The target is the bacterial 3-isopropylmalate dehydratase small subunit.

Target sequence: MTATPAVPSESTPISGRSWKLGHDIDTDQIIPSQYLVLGSLTQMATHCLETQRTDFAAQCQPGDIVVAGRNFGCGSSREQAPVVLKTLGVGAIVALGYARIFARNAINNALPVIVLPEAEDIPDGHRLSIVLAAGVLNDLDNGRTWKFEPITGLPGKILEAGGLINYLRAEQSA

Starting minibinder: DDDDDDDDDDEIEAILDFAEYLQRKLERMEKSGDESNAADVQIIWKLIDQAQDKLDKILERRAQ

The predicted pose of the binder on its target:
Amino acid sequence: MTATPAVPSESTPISGRSWKLGHDIDTDQIIPSQYLVLGSLTQMATHCLETQRTDFAAQCQPGDIVVAGRNFGCGSSREQAPVVLKTLGVGAIVALGYARIFARNAINNALPVIVLPEAEDIPDGHRLSIVLAAGVLNDLDNGRTWKFEPITGLPGKILEAGGLINYLRAEQSA
Amino acid sequence: DDDDDDDDDDEIEAILDFAEYLQRKLERMEKSGDESNAADVQIIWKLIDQAQDKLDKILERRAQ
Repeated sequence: MTATPAVPSESTPISGRSWKLGHDIDTDQIIPSQYLVLGSLTQMATHCLETQRTDFAAQCQPGDIVVAGRNFGCGSSREQAPVVLKTLGVGAIVALGYARIFARNAINNALPVIVLPEAEDIPDGHRLSIVLAAGVLNDLDNGRTWKFEPITGLPGKILEAGGLINYLRAEQSA
Repeated sequence: DDDDDDDDDDEIEAILDFAEYLQRKLERMEKSGDESNAADVQIIWKLIDQAQDKLDKILERRAQ
């Protein structure tokens, strides 16, 4: 009888289409507050980023990557913002920078957030491949490659576990 | 000796139990589709966020 080891998800490439946004995308622009009380996450997610990319919720595919500028996730702290992005299947966010609380909430909900100073160089609509453990982002359409600081330490462990609650429950069982 | 670690483990477990309860409660309220619960749903999301923030602070303290 063998125990099934945990499979680290960060060794698997994240691949998807880039969805390019601007600077200072706040939590209300990610998910407007009027929709926070809809009956399901699926219904709430149909309005994700609707003021920025009207086609985003309808066309986002699993693994797609949000590319943004500075200060992504600014404004009020809302755990719903990273959750609706993840519900649509967003594989990662790549941005110049993040509001600190948004980045923590994203990791706590197993949504990778990548800081890339060159994020503005990524074209909209290109297929990207991200290897989190290696800190490598590839643009599969033009062959460009960028390096970023891998998510390590406690945030990395939380991400590998599938979120903060999962991480802490696994720690209690060890 | 081991008293401080036991207190943190008990606190973490209590917060996890509460957060998981809130997540299940939120799922049921969202499935019901009763929009008269709008203020309660927003309060529950805020409580979940606060529970996770408290867990984060405990983990940061233990990592020092």

Every structure and outcome here is a computed prediction, and none has been measured.

Round 1. Does swapping the binder's K54→R and D56→K weaken or strengthen binding?

Result: Weakens, the prediction says. In the starting design, our incumbent, K54 on helix 2 has no steady partner, while D56 forms a salt bridge with target R104 and a hydrogen bond to target N108. The variant cannot be placed reliably on the target. A lysine facing R104 would turn attraction into repulsion, a plausible cause, though the swaps are not tested separately.

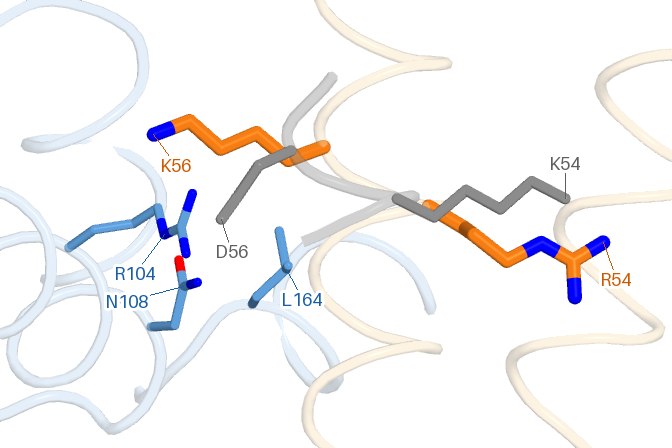
D56→K and K54→R near target R104, N108 and L164, with old side chains gray, new ones orange and target residues blue. Throughout, dashed lines are the polar contacts of just the one model drawn; the text follows the consensus of the predictions, so the two can differ.

Round 2. Could E13→R with L59→Y boost the binder's affinity?

Result: No, it is expected to reduce binding. E13, on helix 1, only grazes target R169 and Q172, whereas L59, on helix 2, rests against target L154 and L168. The new complex is too uncertain to read. Tyrosine may be too bulky for that leucine patch, or arginine unwelcome near R169.

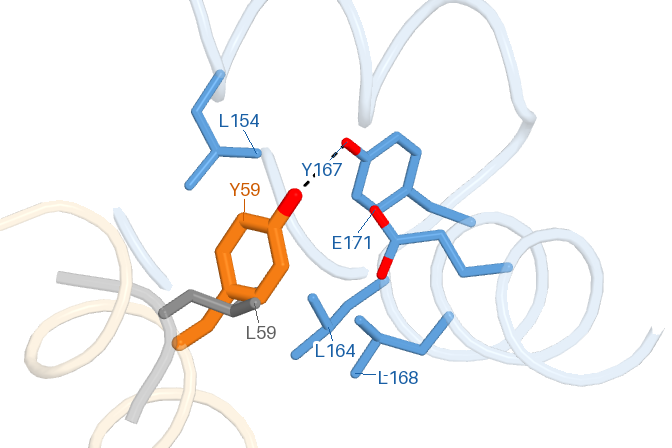
L59→Y with target L154, L164, Y167 and L168.

Round 3. How would you sum up the effect of I12→L?

Result: Essentially unaltered binding is predicted, and the incumbent stays. I12 on helix 1 has only a glancing contact with target L168. Leucine keeps the size and greasy character, which may explain the tie, although the variant's position on the target is uncertain.

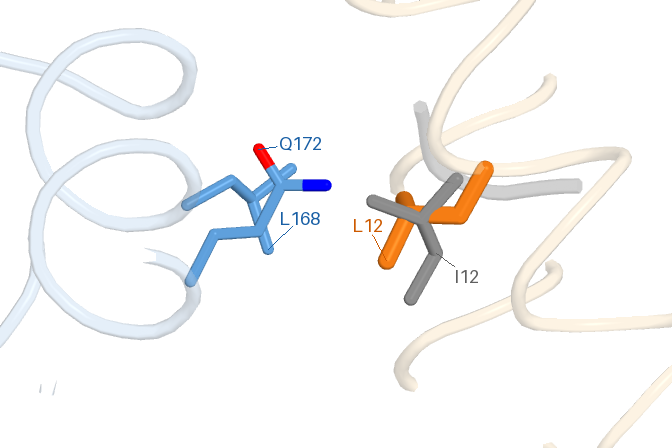
I12→L beside target L168 and Q172.

Round 4. Suppose we introduce Q52→L. What happens to binding?

Result: Predicted binding increases, and this design becomes the incumbent. Q52 on helix 2 hydrogen-bonds to target E79; leucine instead lies against target I165. Covering that hydrophobic side chain seems worth more than the polar bond. The gain comes even though binder W45 loses touch with target L41 and binder E60 loses its salt bridge to target R104.

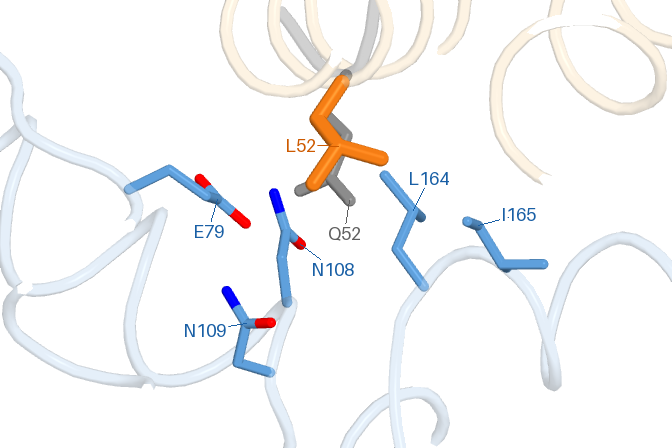
Q52→L among target E79, L164 and I165.

Round 5. What happens to binding when the binder carries D49→M?

Result: Modelled binding deteriorates. D49 on helix 2 sits against target E79, an apparently awkward meeting of negative charges, but it also hydrogen-bonds to target S77. Methionine removes the repulsion yet cannot make a comparable bond, and no dependable complex emerges. The bond may matter more than the charge conflict.

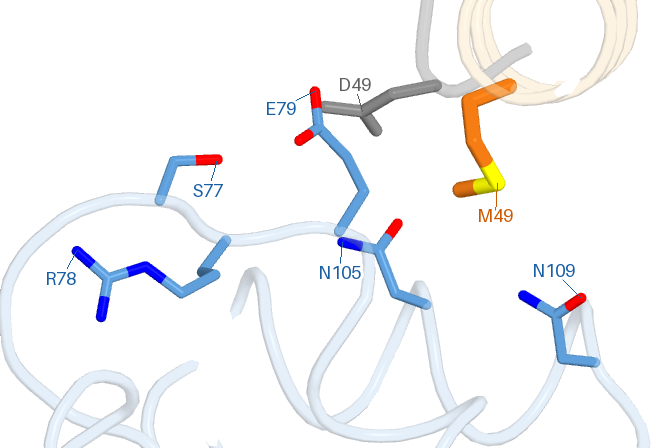
D49→M near target S77, E79 and N105.

Round 6. Does L16→F with A38→M weaken or strengthen binding?

Result: Weakens greatly, by prediction. L16 on helix 1 nestles against target I165, L168 and R169, and A38 on helix 2 meets target V37 in a loop. Both swaps add bulk at existing contacts, so crowding at either could explain why the model finds no convincing fit.

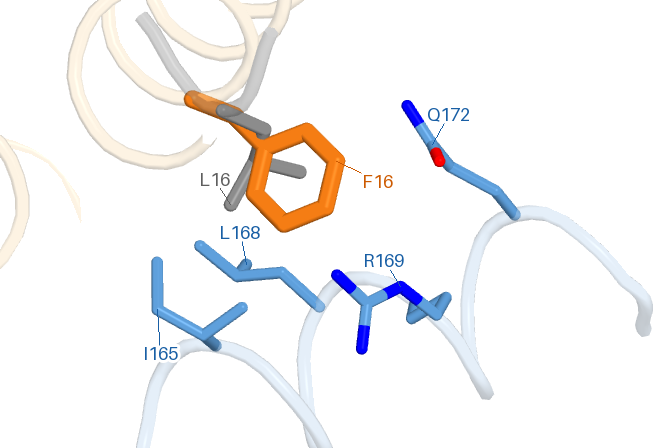
L16→F with target I165, L168 and R169.

Round 7. Could L59→E boost affinity?

Result: No, it is predicted to reduce binding sharply. L59 covers target L154 and L168, and with glutamate the binder has no trustworthy placement. A carboxylate is costly to pull out of water, and leucines offer it no compensating partner. This lone swap suggests that position 59 needs a hydrophobic side chain.

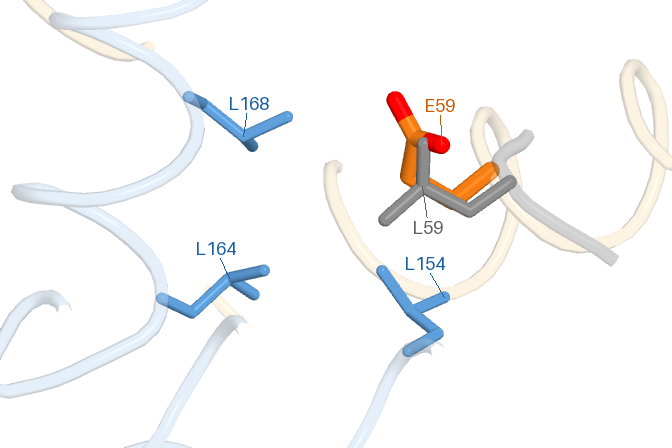
L59→E facing target L154, L164 and L168.

Round 8. How would you sum up V41→I together with L59→I?

Result: Reduced binding is expected. V41 on helix 2 lies against target G39, and L59 against target L154 and L168. Both replacements stay hydrophobic, yet the modelled arrangement becomes unreliable. Shape may be the issue: isoleucine is larger than valine, and branches closer to the backbone than leucine. Either swap could be responsible.

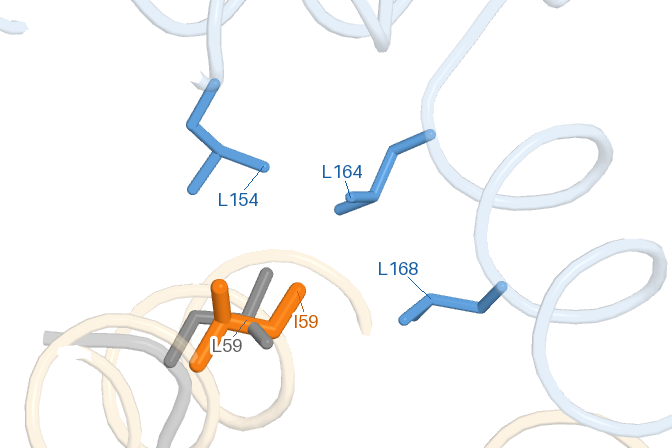
L59→I next to target L154, L164 and L168.

Round 9. Suppose we introduce D56→N and K57→D. What happens to binding?

Result: Predicted binding increases greatly, and both swaps join Q52→L in the incumbent. N56 gives up aspartate's salt bridge to target R104, but still leans on that arginine and hydrogen-bonds to target N108. Position 57, which had no steady contact as lysine, now makes a salt bridge to R104. In effect, the negative charge moves one step along helix 2, and a positive charge near the arginine disappears.

Elsewhere, binder E60 regains its bridge to R104, binder I48 reaches target E79, and binder L52 adds target L164, while binder E30 loses a hydrogen bond to target T42. Helix 2 seems better seated, though the credit belongs to the pair.

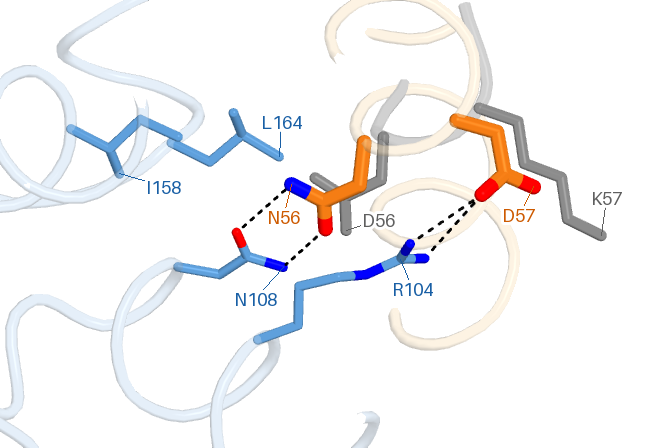
D56→N and K57→D with target R104 and N108.

Round 10. What happens to binding when the binder carries E60→Q?

Result: Binding is computed to deteriorate. E60 on helix 2 forms salt bridges with target R100 and R104. Glutamine has nearly the same shape but no charge, and it holds no steady contact. Binder E30 recovers its hydrogen bond to target T42, which does not make up the loss. The charge at 60 appears to be what counts.

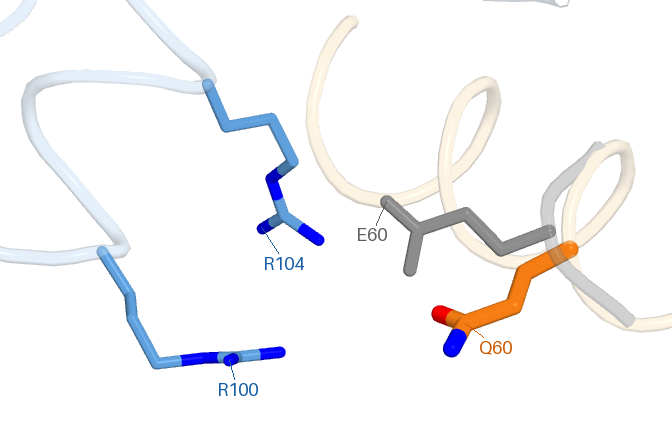
E60→Q near target R100 and R104.

Round 11. Does E13→R with E20→D weaken or strengthen binding?

Result: Weakens markedly in the model. Position 13 just brushes target Q172 before and after. E20 on helix 1 lies against target I165 and forms a salt bridge with target R169, whereas aspartate, one carbon shorter, hardly reaches R169. The right charge seems to need enough length too, although R13 may share the blame.

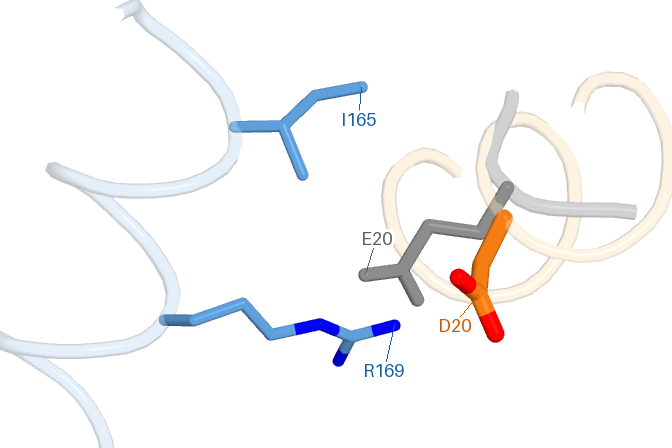
E20→D beside target I165 and R169.

Round 12. Could A39→I with D49→M boost affinity?

Result: No, the prediction is reduced binding. Position 39 on helix 2 has no steady partner either way. M49 lies against target E79 and N105 but lacks aspartate's hydrogen bond to target S77. Binder I12 and I48 lose their packing, while binder E20 gains packing against target R169 and binder E35 a hydrogen bond to target Q43. As in round 5, the missing S77 bond is a reasonable suspect.

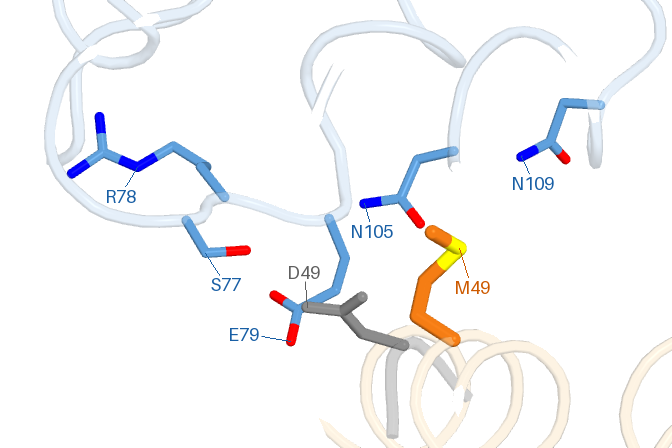
D49→M with target S77, E79 and N105.

Round 13. How would you sum up K31→A together with A39→I?

Result: Predicted binding is about unaltered, so the incumbent stays. Neither position 31 on helix 1 nor position 39 engages the target steadily, before or after. Binder W45 regains contact with target L41 to no clear benefit. That A39→I is tolerated here points further toward D49→M as the trouble in round 12.

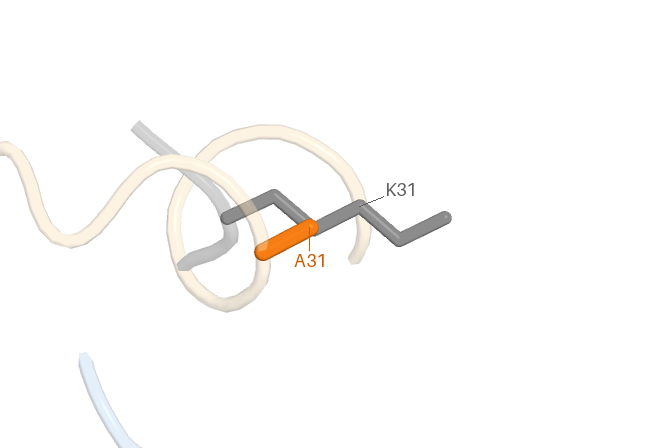
K31→A, with no target residue close enough to be drawn.

Round 14. Suppose we introduce E20→P and L52→D. What happens to binding?

Result: Expected binding decreases steeply, and the complex can no longer be modelled with confidence. Proline cannot replace E20's salt bridge to target R169 and tends to disrupt helices. Aspartate at 52 puts a charge where leucine covered target L164 and I165, close to the target's acidic E79. Either could be damaging.

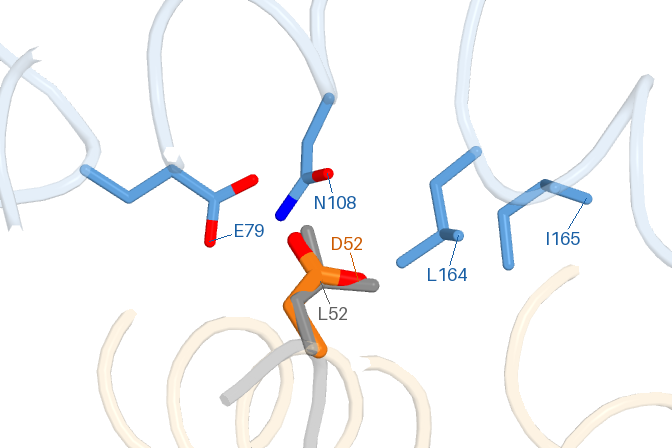
L52→D among target E79, L164 and I165.

Round 15. What happens to binding when the binder carries Q23→V and E60→W?

Result: Binding is predicted to deteriorate badly. Q23 on helix 1 only skims target I165, while E60 pairs with target R100 and R104. The variant yields no reliable binding geometry. Tryptophan, like glutamine in round 10, removes the charge, and its bulk or the valine at 23 may add to the cost.

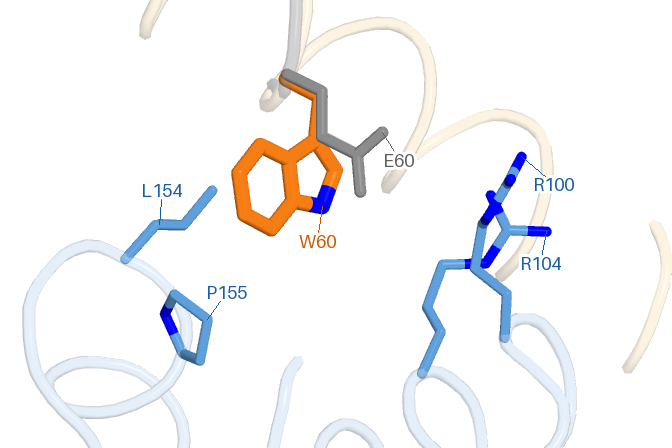
E60→W near target R100, R104 and L154.

Round 16. Does D53→E with N56→D weaken or strengthen binding?

Result: Weakens substantially, according to the prediction. Position 53 on helix 2 keeps its salt bridge to target R104. D56 retains asparagine's contacts with target R104 and N108 and adds a bridge to R104, while binder I48 loses contact with target E79. These contacts do not readily explain so large a drop. Perhaps acids at 53, 56, 57 and 60 repel one another around the arginine, or the longer E53 fits poorly.

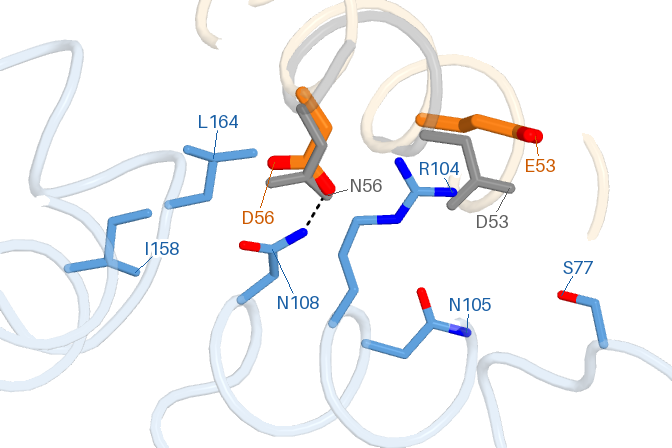
N56→D and D53→E around target R104 and N108.

Round 17. Could E13→S with L16→Y boost affinity?

Result: No, modelled binding falls a long way. Position 13 remains at the fringe of target Q172. Y16 keeps leucine's contacts with target I165, L168 and R169, reaches Q172 and hydrogen-bonds to R169. However, binder D17 loses its salt bridge to R169, and binder I48 slips off target E79. As may be true of phenylalanine in round 6, the ring could be disturbing the surrounding fit, though neither aromatic swap is tested alone.

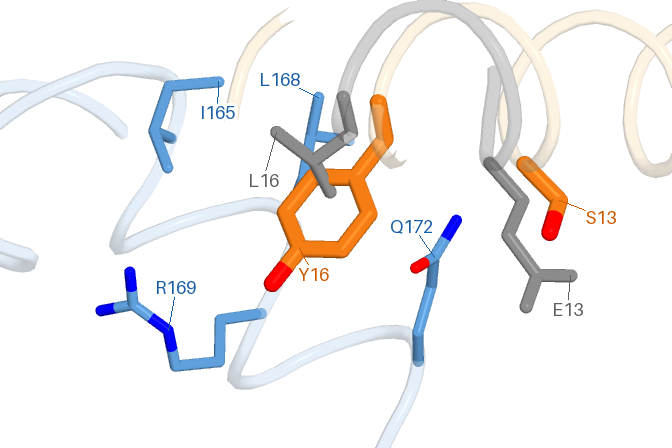
L16→Y and E13→S with target I165, L168, R169 and Q172.

The best design is the incumbent from round 9, carrying Q52→L, D56→N and K57→D. It is predicted to bind far better than the start, with a confidently modelled interface.

Final sequence: DDDDDDDDDDEIEAILDFAEYLQRKLERMEKSGDESNAADVQIIWKLIDQALDKLNDILERRAQ

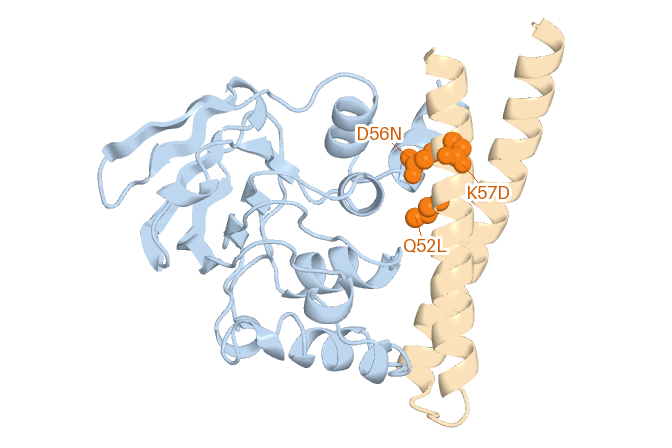
The final complex, with the target pale blue, the binder pale orange and the side chains that differ from the start as orange spheres.

The predictions favor a binder that covers the target's hydrophobic patch of L154, L164, I165 and L168 with leucines at 16, 52, 55 and 59, flanked by I12. Further along helix 2, binder V41, Q42, W45 and I48 cover target L36, V37, G39, E79, Q80 and V83, though their individual worth is not isolated.

Around that patch, the predictions favor well-placed acids: binder D17 and the longer E20 for target R169, binder D53, D57 and E60 for target R104, with E60 also reaching R100, and binder D49 for its hydrogen bond to target S77. Neutral N56, bonded to target N108, accompanies those acids in the best design.

They disfavor a charge at 59, loss of the charge at 60 and methionine at 49. On the less certain evidence of paired swaps, also avoid aromatic rings at 16 or 59, a charge at 52, a shorter side chain or proline at 20, lysine at 56, and further acid crowded around target R104.